# Binding a charged, partly greasy strand surface: a heavy-chain case study

The target is a nuclear transport factor 2 family protein from Actinomycetes, and the binder is an antibody Fv. The site is mostly β-strand and sets a mixed chemical problem: acidic and basic side chains sit beside aromatic and aliphatic ones. A binder must pair the charges while covering the nonpolar patches. No binding has been measured here; every structure and every outcome is computed.

Target sequence: MADARHPSRGARPRADSSLGAARPGLVDFLVQNTHPGLIEIDGDTATGRTYMSEVGRGTDGRSALNCAIYHDRYERTADGWKFAERTYEIRYLDETPLTGAVPGRDDH

Starting design: VH: EVQLQQSGADLVKPGASVKLSCTASGFLMLRLNIHWVKQRPEQGLEWIGRINLEIDVTKYDPKFQGKATITTDTSSNTAYLQLSSLTSEDTAVYYCASDYPGLNHYLAYWGQGTSVTVSS VL: DIQMTQSPASLSASVGETVTITCRASGNIDNKLAWYQQKQGKSPQLLVYSASNLADGVPSRFSGSGSGTQYSLKINSLQPEDFGSYYCQHSGSLPWTFGGGTKLEIK

Co-folded model of the target and the binder:
Amino acid sequence: MADARHPSRGARPRADSSLGAARPGLVDFLVQNTHPGLIEIDGDTATGRTYMSEVGRGTDGRSALNCAIYHDRYERTADGWKFAERTYEIRYLDETPLTGAVPGRDDH
Amino acid sequence: EVQLQQSGADLVKPGASVKLSCTASGFLMLRLNIHWVKQRPEQGLEWIGRINLEIDVTKYDPKFQGKATITTDTSSNTAYLQLSSLTSEDTAVYYCASDYPGLNHYLAYWGQGTSVTVSS
Amino acid sequence: DIQMTQSPASLSASVGETVTITCRASGNIDNKLAWYQQKQGKSPQLLVYSASNLADGVPSRFSGSGSGTQYSLKINSLQPEDFGSYYCQHSGSLPWTFGGGTKLEIK
């Protein structure tokens, strides 16, 4: 049987950037960089922090360059850890229109 | 910044359902919560609930459980509020609102409101 | 559920006067308190967040204060554009709730 100290950690919440993936039809381009930070587990609840930066332009022409922190709460369920809450703390935001292009694309 | 555009006014019959929309401009909508707020004529504001589009989590005021359903369309930056089994108590202006990225817990941006009138 | 008791429900005042609107929460909301202004026929607008911080573009004649369960919005030297309705709202726990509102009318 497994060591009780080992099972107290069990499966951990995941705070990866896949949850921020662009939706079809919403973005012209989007680049995100995420850096998972501290995860703190307290029984059946947990908190997490993820540092993020992103630059992008939507299909509506609006641009954003931002650096931010996700503040997450998680709850353990019968199906594993699930998100309970996410808040997005912007540390820097620039909405100046981006005039650059994706290299190698020929649709100007 | 964030702009929230709501669908137009509706006149509906008792017992029917209505689905209101709220479209946010820009991809930053994925980072914010969209909230719905009810205001009956000559009355104050009532928080209905919210949705976080990125993690697919909705929260409701228990008073609106069974009355209101908040959903999203993953292709269009749009949140919806569906109201079912309409009665005269559902006649109101319905606002969508969002927290500002970085100003959590506060409704920084508001749509223009959608008037719903329930009459025979 | 935390209830917000806002007073007064209505208030008449003249341009240039100073008024104070109060909200009491039925439990501790950890300064997660906002004030909104709603002008006749318009959407609400955020005035104050975190009890005391002015939202961008809000004139300095507005100020929020309070902690724990007692909060106030003060408007110094009222201007014609300040008349309308005011709402407090807590976000300390779910569900979020608004105060009953204060209608500020010109005397």
């Amino acid at each position: 049987m497994a060591d009780a100290r080992h099972p107290s950690r069990g499966a951990r919440p995941r705070a990866d950037s896949s949850l921020g993936a662009a939706r079809p039809g919403l973005v012209d381009f989007l680049v995100q960089n995420t850096h998972p930070g501290l995860i703190e587990i307290d029984g059946d609840t947990a908190t997490g922090r993820t540092y993020m930066s992103e630059v992008g332009r939507g299909t509506d022409g609006r641009s954003a360059l931002n650096c931010a922190i996700y503040h997450d709460r998680y709850e353990r369920t019968a199906d594993g850890w699930k998100f309970a809450e996410r808040t997005y703390e912007i540390r820097y935001l620039d909405e100046t229109p981006l005039t650059g292009a994706v290299p190698g694309r020929d649709d100007h | 910044e964030v702009q929230l555009q709501q669908s137009g006014a509706d006149l509906v019959k008792p017992g029917a359902s209505v689905k209101l929309s709220c479209t946010a401009s820009g991809f930053l909508m994925l980072r914010l919560n969209i909230h719905w707020v009810k205001q009956r004529p000559e009355q104050g504001l009532e928080w209905i609930g919210r949705i976080n589009l990125e993690i697919d989590v909705t929260k409701y005021d228990p008073k609106f459980q069974g009355k209101a359903t908040i959903t999203t369309d993953t292709s269009s930056n749009t949140a919806y509020l569906q109201l079912s089994s309409l009665t005269s108590e559902d006649t109101a202006v319905y606002y969508c609102a969002s927290d500002y990225p970085g100003l959590n817990h506060y409704l920084a941006y508001w749509g223009q409101g959608t008037s719903v009138t329930v009459s025979s | 559920d935390i209830q917000m008791t806002q007073s007064p429900a209505s208030l008449s005042a003249s341009v240039g006067e100073t008024v104070t609107i109060t909200c009491r929460a039925s439990g501790n909301i950890d300064n997660k308190l906002a004030w909104y202004q709603q002008k006749q026929g318009k959407s609400p607008q955020l005035l104050v967040y975190s009890a005391s911080n002015l939202a961008d573009g809000v004139p300095s004649r507005f100020s929020g204060s309070g902690s724990g369960t007692q909060y106030s919005l003060k408007i110094n030297s009222l201007q014609p554009e300040d008349f309308g309705s005011y709402y407090c709202q807590h976000s300390g726990s779910l569900p979020w709730t608004f105060g009953g509102g204060t209608k500020l009318e010109i005397k």

Residues are numbered sequentially along each chain. On the target, Glu54, Glu85 and Arg86 supply charge, while Leu30, Phe83, Tyr88 and Ile90 offer nonpolar surface. The starting design meets them mainly through its heavy chain, and it is the first running best.

## 1. Heavy G26N, R31I, E54Y, I55W

This candidate combines G26N and R31I in CDR-H1 with E54Y and I55W in CDR-H2. It is predicted to score far below the running best, which stays. Before the change, heavy Arg31 forms a salt bridge with target Glu54, heavy Glu54 pairs with target Arg86 and hydrogen-bonds to Tyr70, and heavy Ile55 packs against Phe83, Glu85 and Arg86. The model finds no trustworthy placement for the new version. One likely factor is that uncharged Ile31 cannot pair with target Glu54.

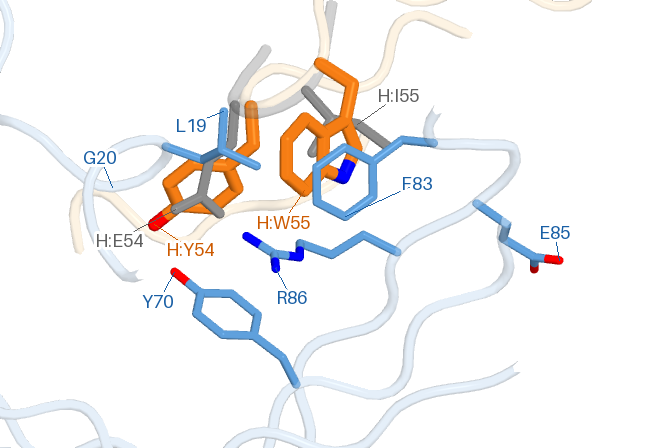
Heavy I55W and E54Y, laid onto the earlier design's pose, with old side chains in gray, new ones in orange and target residues, including Tyr70, Phe83 and Arg86, in blue. Each close-up shows one of several predicted models, with close polar atoms joined by dashes; the discussion ignores those that don't recur across predictions.

## 2. Heavy R31P, L103R; light K32Y

R31P in CDR-H1 joins L103R in CDR-H3 and light K32Y in CDR-L1. The predicted effect is negative, and the running best is kept. Heavy Pro31 has no steady contact with the target, so the salt bridge to Glu54 is gone; positions 103 and light 32 have none before or after. The pose also shifts, and heavy Phe27 loses its packing on Leu30. Proline's lack of charge probably matters, though the shift blurs the cause.

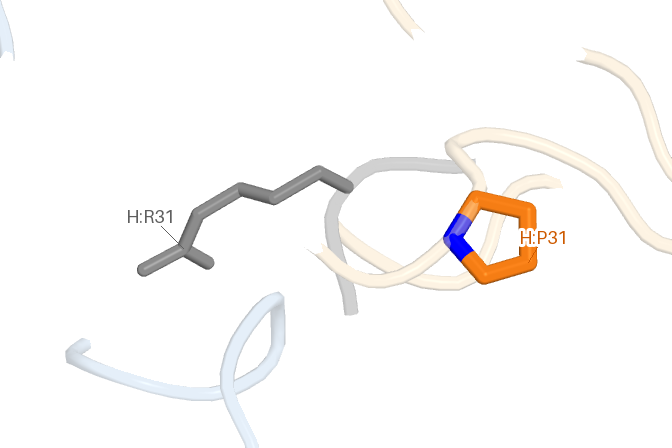
Heavy R31P, with the old binder laid onto the new pose; no target residue is close enough to be drawn.

## 3. Heavy F27L, R50G, L53M

Here F27L in CDR-H1 is combined with R50G and L53M in CDR-H2. The candidate is predicted to score level with the running best, so it is not carried forward. Heavy Phe27 had packed on Leu30, Gly56, Arg57 and Ala64; Leu27 only grazes Arg62. Gly50 gives up the salt bridge to Glu85, and Met53 loses a backbone hydrogen bond to Arg23. In the shifted pose, however, heavy Leu28 packs on Gly56 and Arg57, and heavy Met29 on Leu30. These nonpolar neighbors may offset the losses.

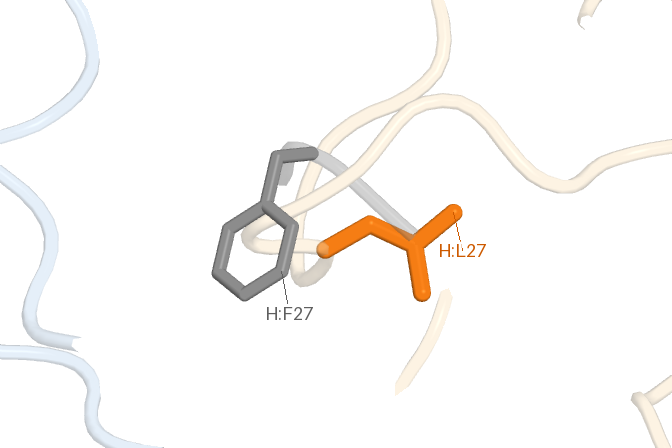
Heavy F27L, with the old binder laid onto the new pose; no target residue is close enough to be drawn.

## 4. Heavy F27M, L28F, I55P, N104D

The replacements are F27M and L28F in CDR-H1, I55P in CDR-H2 and N104D in CDR-H3. This is expected to be a much weaker binder, and the running best is unchanged. The originals pack on Leu30 and Ala64 (Phe27), Ala64 (Leu28), Phe83 (Ile55) and Thr87 (Asn104), and the Asn104 side chain also hydrogen-bonds to the Tyr88 backbone. The new pose is too uncertain to read, and the contacts do not single out a cause.

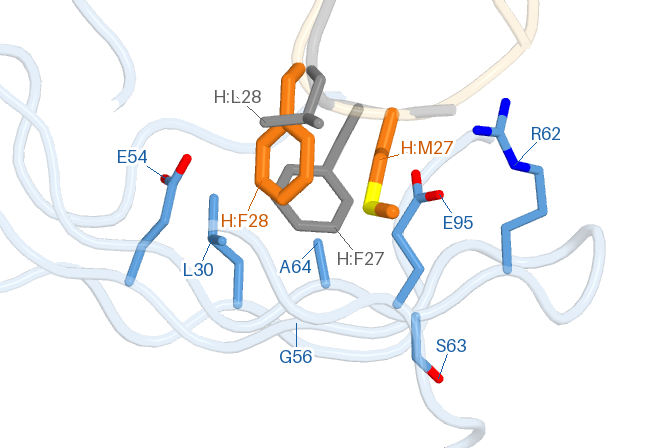
Heavy F27M and L28F near target Leu30, Glu54, Arg62 and Ala64.

## 5. Heavy F27H, E54K, G102A

F27H in CDR-H1, E54K in CDR-H2 and G102A in CDR-H3 are tried together. The predicted effect is strongly negative, and the running best remains. Heavy Glu54 had paired with Arg86 and hydrogen-bonded to Tyr70, Phe27 had packed on nonpolar surface, and Gly102 had only brushed Tyr88, Glu89 and Ile90. No reliable new pose emerges. Lys54 would put a positive charge where a negative one faced Arg86, so repulsion is a plausible contributor.

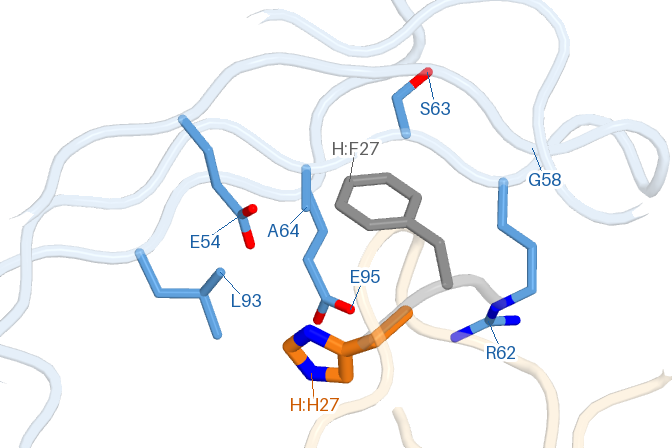
Heavy F27H, laid onto the earlier design's pose, near target Glu54, Arg62, Ala64 and Leu93.

## 6. Heavy L32G, R50K, K59N, G102R

This candidate carries L32G in CDR-H1, R50K and K59N in CDR-H2, and G102R in CDR-H3. It is expected to be a stronger binder and becomes the running best. Lys50 keeps the salt bridge to Glu85 and also packs on it. Lys59 had only skimmed Ala84, whereas the Asn59 side chain hydrogen-bonds to the Ala84 backbone. Arg102 lightly touches Ile90 and Leu93, and position 32 stays out of contact. The pose shifts too, with heavy Leu28 now on Gly56 and Arg57. The polar Asn59 amide plausibly helps, but the gain belongs to the set.

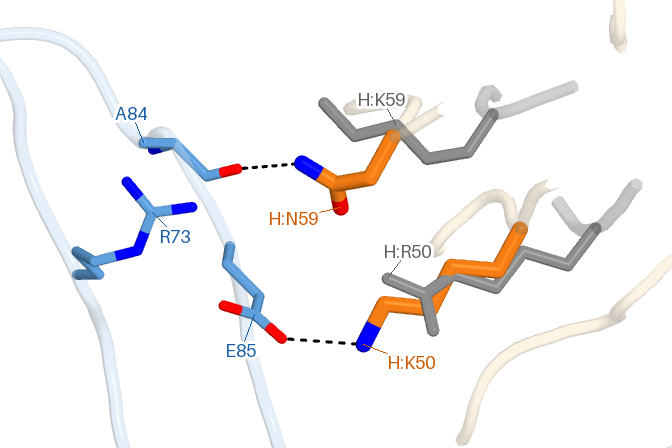
Heavy K59N and R50K near target Arg73, Ala84 and Glu85.

## 7. Heavy K50R, D56A, H105Y

K50R and D56A in CDR-H2 come with H105Y in CDR-H3. The candidate is predicted to score below the running best, which stands. Arg50 retains the salt bridge to Glu85 but not the packing. Tyr105 loses His105's contact with Thr87, and the heavy Asn33 side chain loses its hydrogen bond to the Arg86 backbone. Position 56 makes no steady contact either way. Since the charge at 50 survives, the lost packing and hydrogen bond are likelier explanations.

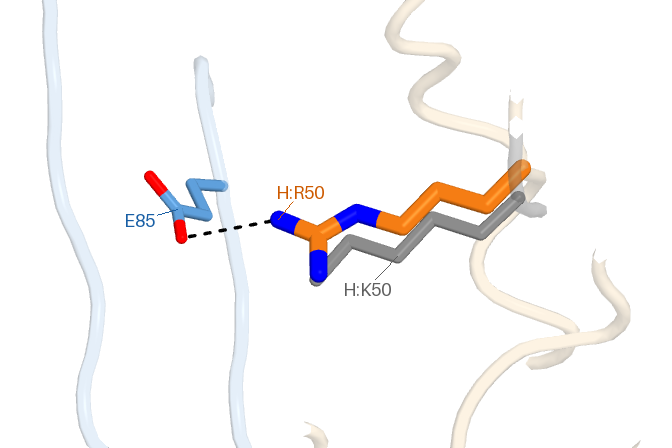
Heavy K50R beside target Glu85.

## 8. Heavy K50N, I55L, V57N

All three replacements, K50N, I55L and V57N, lie in CDR-H2. The predicted effect is negative, so nothing is carried forward. Asn50 drops both the salt bridge and the packing with Glu85. Leu55 keeps Ile55's contacts with Phe83 and Arg86. Val57 had packed on Phe83 and Ala84; the Asn57 side chain instead hydrogen-bonds to the Ala84 backbone. Polar Asn57 is probably a poorer partner for Phe83, though the pose also shifts.

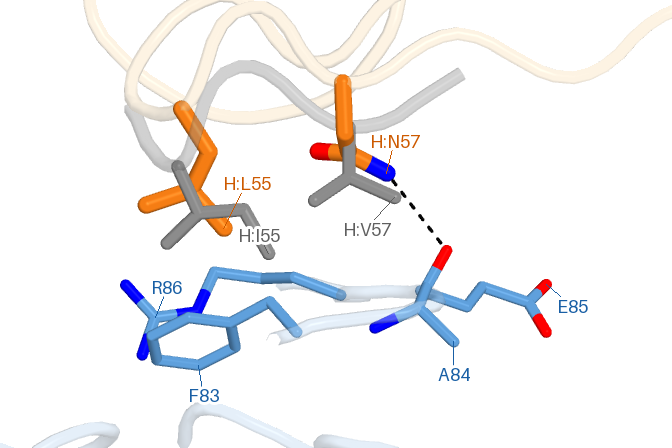
Heavy I55L and V57N near target Phe83, Ala84, Glu85 and Arg86.

## 9. Heavy L30F, R31L, Y100I

L30F and R31L in CDR-H1 are paired with Y100I in CDR-H3. This is expected to be a far weaker binder, and the running best holds. Phe30 gains packing on Ala64 and Asn66, where Leu30 had merely grazed Ala21. Against that, Leu31 loses the salt bridge to Glu54, and Ile100 loses Tyr100's packing on Tyr88. The binder moves as well. Leucine's missing charge at 31 is a reasonable part of the explanation.

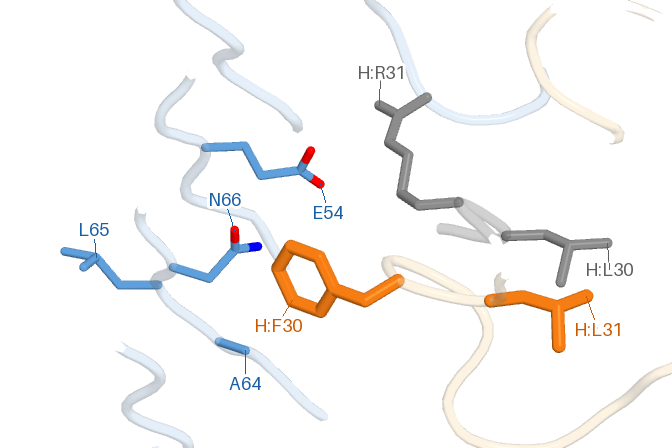
Heavy R31L and L30F, with the old binder laid onto the new pose, near target Glu54, Ala64, Leu65 and Asn66.

## 10. Heavy G32L, N59K; light L94I, W96F

G32L in CDR-H1 and N59K in CDR-H2 are joined by light L94I and W96F in CDR-L3. The candidate scores below the running best in the predictions and is dropped. Lys59 just touches Ala84, without Asn59's hydrogen bond, and light Ile94 loses Leu94's packing on Glu85. Heavy 32 and light 96 have no steady contact before or after. Elsewhere, heavy Arg31 gains a hydrogen bond to Tyr70 while Asn33 loses its own to Arg86. Losing the Asn59 hydrogen bond may contribute to the fall.

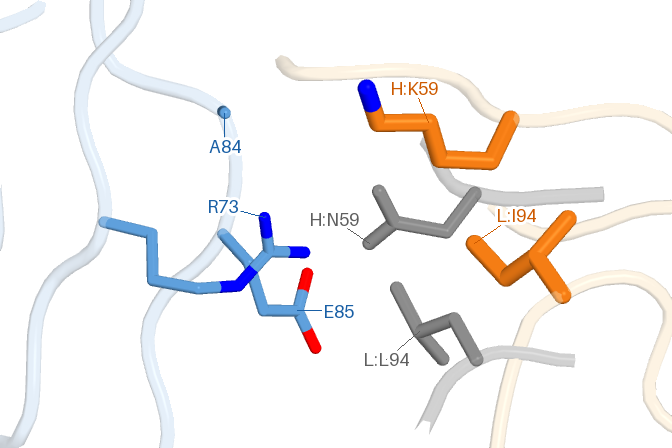
Heavy N59K and light L94I near target Arg73, Ala84 and Glu85.

## 11. Heavy L28F, M29L, R31Y, H105Y

L28F, M29L and R31Y change CDR-H1, and H105Y changes CDR-H3. The predicted effect is negative; the running best persists. Tyr31 packs on Met52, Glu54 and Tyr88 and hydrogen-bonds to Glu54, but the salt bridge is gone. Phe28 reaches Glu54 and Ala64 but leaves Gly56 and Arg57, while Leu29 loses Met29's packing on Leu30 and Glu54. Tyr105 keeps Thr87. A neutral tyrosine perhaps does not fully replace arginine's charge beside Glu54.

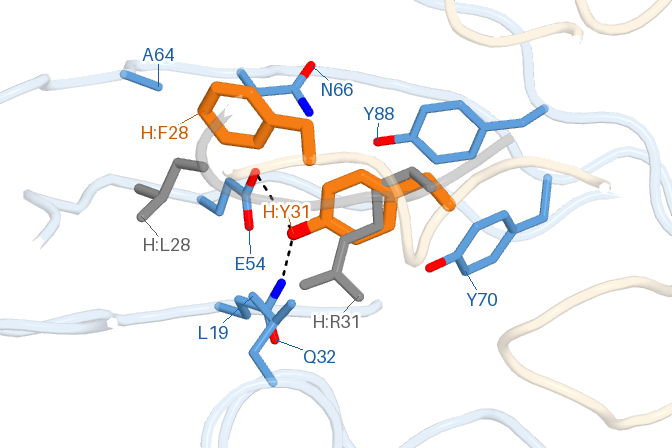
Heavy R31Y and L28F near target Gln32, Glu54, Ala64, Tyr70 and Tyr88.

## 12. Heavy R31L, E54W, I55W, N104I

R31L in CDR-H1, E54W and I55W in CDR-H2, and N104I in CDR-H3 make up this candidate. It is predicted to score far below the running best, which is retained. The outgoing residues supply the salt bridge to Glu54 (Arg31), a hydrogen bond to Tyr70 (Glu54), packing on Phe83 and Arg86 (Ile55), and contacts with Thr87 and Tyr88 (Asn104). The modelled pose is not dependable. Two bulky tryptophans side by side may simply be too large here.

## 13. Heavy M29A, R31D, V57H, P101W

M29A and R31D in CDR-H1 accompany V57H in CDR-H2 and P101W in CDR-H3. A much weaker binder is expected, and the running best does not change. Asp31 sits close to Glu54, a like charge. Ala29 loses Leu30 and Glu54; His57 hydrogen-bonds through its side chain to the Ala84 backbone but gives up Phe83; Trp101, like Pro101, makes only light contact. Repulsion between Asp31 and Glu54 is the most straightforward inference, though not an isolated one.

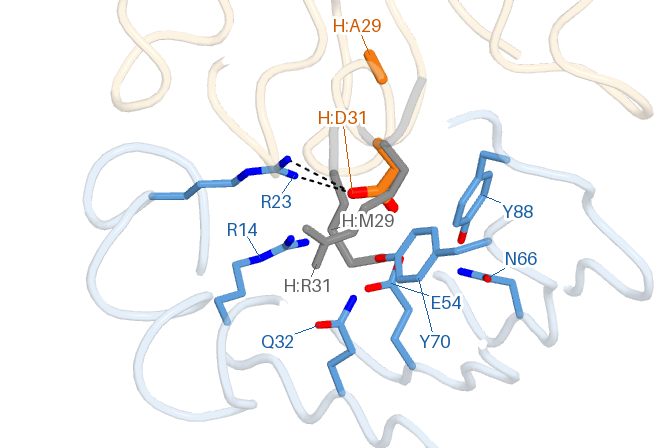
Heavy R31D and M29A near target Arg23, Gln32, Glu54, Tyr70 and Tyr88.

## 14. Heavy T58Q, R102F, N104L

T58Q in CDR-H2 is combined with R102F and N104L in CDR-H3. The predicted effect is positive, and this candidate becomes the running best. Phe102 packs on Ile90, which Arg102 had only brushed. Leu104 packs on Glu89, giving up Asn104's contacts with Thr87 and Tyr88. Gln58, like Thr58, has no steady contact. With a shift in pose, heavy Phe27 now covers Gly56, Arg57 and Gly58. Nonpolar Phe102 plausibly suits Ile90 better than a charged arginine, but the three replacements are not separated.

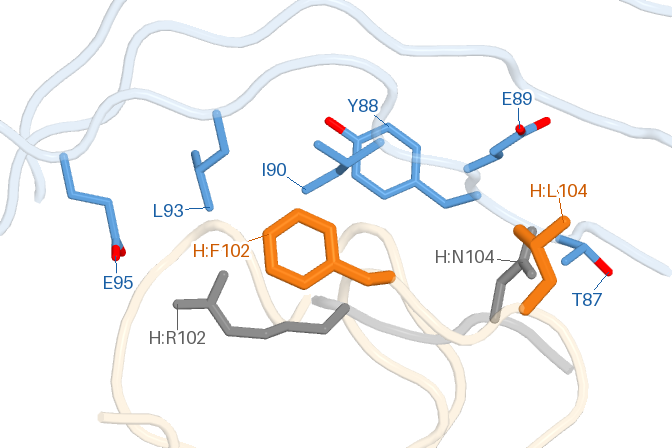
Heavy N104L and R102F near target Thr87, Tyr88, Glu89, Ile90 and Leu93.

## 15. Heavy L28G, N52W, P101L, F102L

L28G in CDR-H1, N52W in CDR-H2, and P101L and F102L in CDR-H3 are introduced together. The predicted effect is strongly negative, so the running best stays. Leu28 had packed on Ala64, Asn52 on Arg86, and both Pro101 and Phe102 on Ile90. No new arrangement can be read with confidence. Gly28 has no side chain with which to cover Ala64, which may be one factor among four.

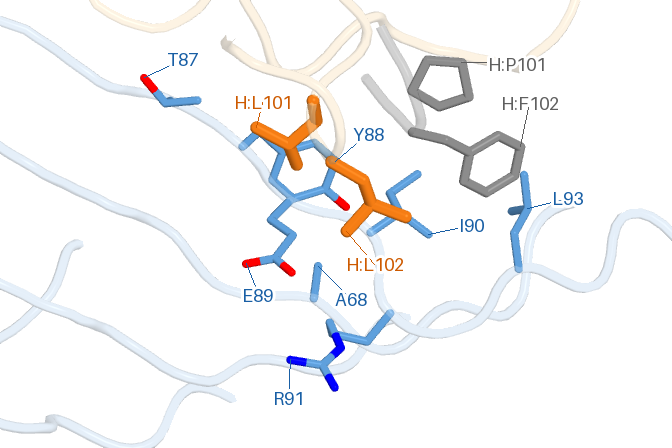
Heavy F102L and P101L, laid onto the earlier design's pose, near target Tyr88, Glu89, Ile90 and Leu93.

## 16. Heavy R31Y, Y100I, L104I, H105N

R31Y in CDR-H1 is tested with Y100I, L104I and H105N in CDR-H3. The candidate is expected to be a weaker binder and is not kept. Tyr31 hydrogen-bonds to Gln32 and Glu54 and packs on Met52, Glu54, Tyr70 and Tyr88, yet the salt bridge disappears. Ile100 keeps Tyr88 but loses Ile90. Ile104 holds Glu89 and adds Thr87, and position 105 still only grazes Thr87. The lost charge pairing may outweigh tyrosine's extra contacts.

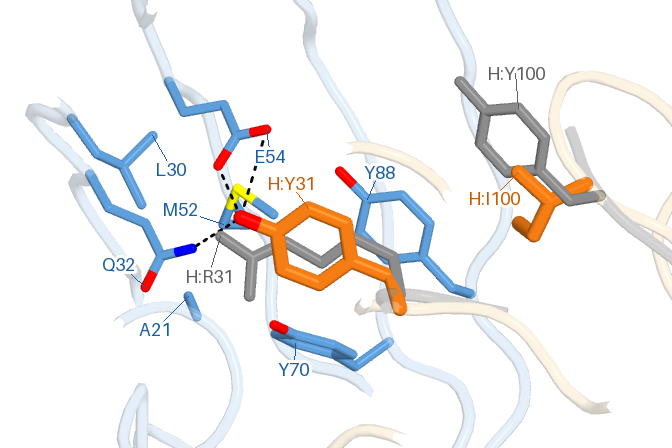
Heavy R31Y and Y100I near target Gln32, Met52, Glu54, Tyr70 and Tyr88.

## 17. Heavy F27W, N52W, I55E; light L94H

F27W in CDR-H1, N52W and I55E in CDR-H2, and light L94H in CDR-L3 form this candidate. It is predicted to score far below the running best, which remains. Trp27 spreads over more residues, including Leu19, Leu30 and Ala64, and Trp52 adds Tyr70 and Tyr88 to Arg86. Glu55, however, loses Phe83 and barely reaches Pro13 and Arg86, while light His94 weakens the contact with Glu85. A charged Glu55 is probably a poor substitute for isoleucine beside Phe83.

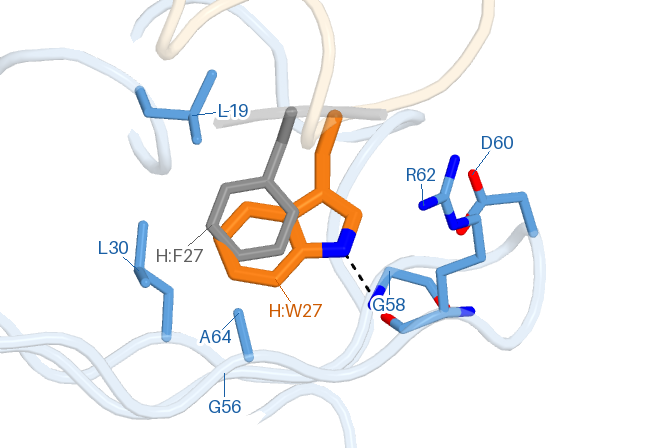
Heavy F27W near target Leu19, Leu30, Gly56, Arg62 and Ala64.

## 18. Heavy L28M, K50R, E54Y, N59V

L28M in CDR-H1 is joined by K50R, E54Y and N59V in CDR-H2. The predicted effect is strongly negative, and the running best is again unchanged. The residues replaced had packed on Ala64 (Leu28), paired with Glu85 (Lys50), paired with Arg86 and hydrogen-bonded to Tyr70 (Glu54), and hydrogen-bonded to the Ala84 backbone (Asn59). The new pose is unreliable. Neutral Tyr54 cannot offer Arg86 a negative charge, a likely but unisolated factor.

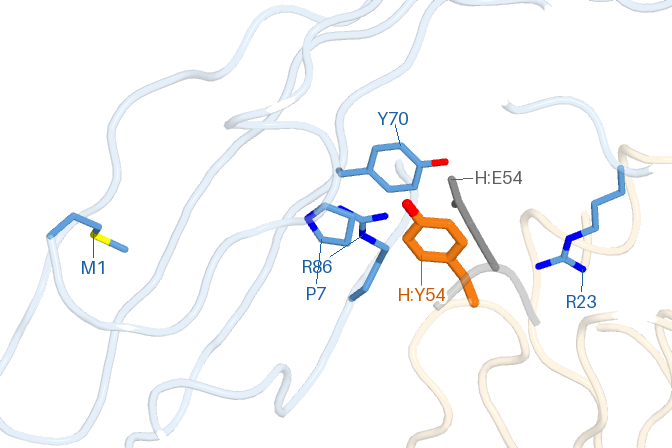
Heavy E54Y near target Arg23, Tyr70 and Arg86.

## The final design

The overall best is candidate 14, which is predicted to bind better than the starting design. Its modelled interface carries moderate confidence.

Final sequence: VH: EVQLQQSGADLVKPGASVKLSCTASGFLMLRGNIHWVKQRPEQGLEWIGKINLEIDVQNYDPKFQGKATITTDTSSNTAYLQLSSLTSEDTAVYYCASDYPFLLHYLAYWGQGTSVTVSS VL: DIQMTQSPASLSASVGETVTITCRASGNIDNKLAWYQQKQGKSPQLLVYSASNLADGVPSRFSGSGSGTQYSLKINSLQPEDFGSYYCQHSGSLPWTFGGGTKLEIK

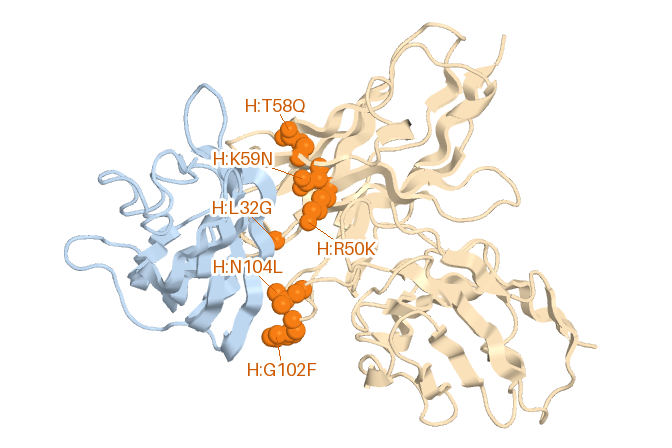
The whole final complex, with the target in pale blue, the binder in pale orange and the side chains that differ from the start shown as orange spheres.

## What this target wants from a binder

The predictions favor a heavy chain that matches charge with charge and keeps nonpolar side chains on the nonpolar patches. Position 31 favors arginine, facing Glu54: every neutral or acidic replacement tried there lowers the prediction, always in company with other changes. Position 54 favors glutamate, facing Arg86 and Tyr70; lysine, tyrosine and tryptophan all appear in candidates that fall far.

Position 50 suits lysine against Glu85, but the evidence is softer, since a candidate with glycine there held level with the start. Asparagine at 59 is favored for its side-chain hydrogen bond to the Ala84 backbone.

For Phe83, isoleucine at 55 and valine at 57 look best; leucine at 55 keeps the contacts, though its candidate still falls. Phenylalanine at 27 serves the surface around Leu30 and Gly56, where leucine was tolerated in one combination. In CDR-H3, phenylalanine at 102 covers Ile90 and leucine at 104 packs on Glu89, though their benefit was seen only jointly. The light chain contributes little beyond Leu94 against Glu85.

The patterns to avoid are an acid at 31, a base at 54, and tryptophan, proline or an acid at 55. More contacts alone do not guarantee a better prediction, and because edits always came in groups, these preferences are guides rather than proofs.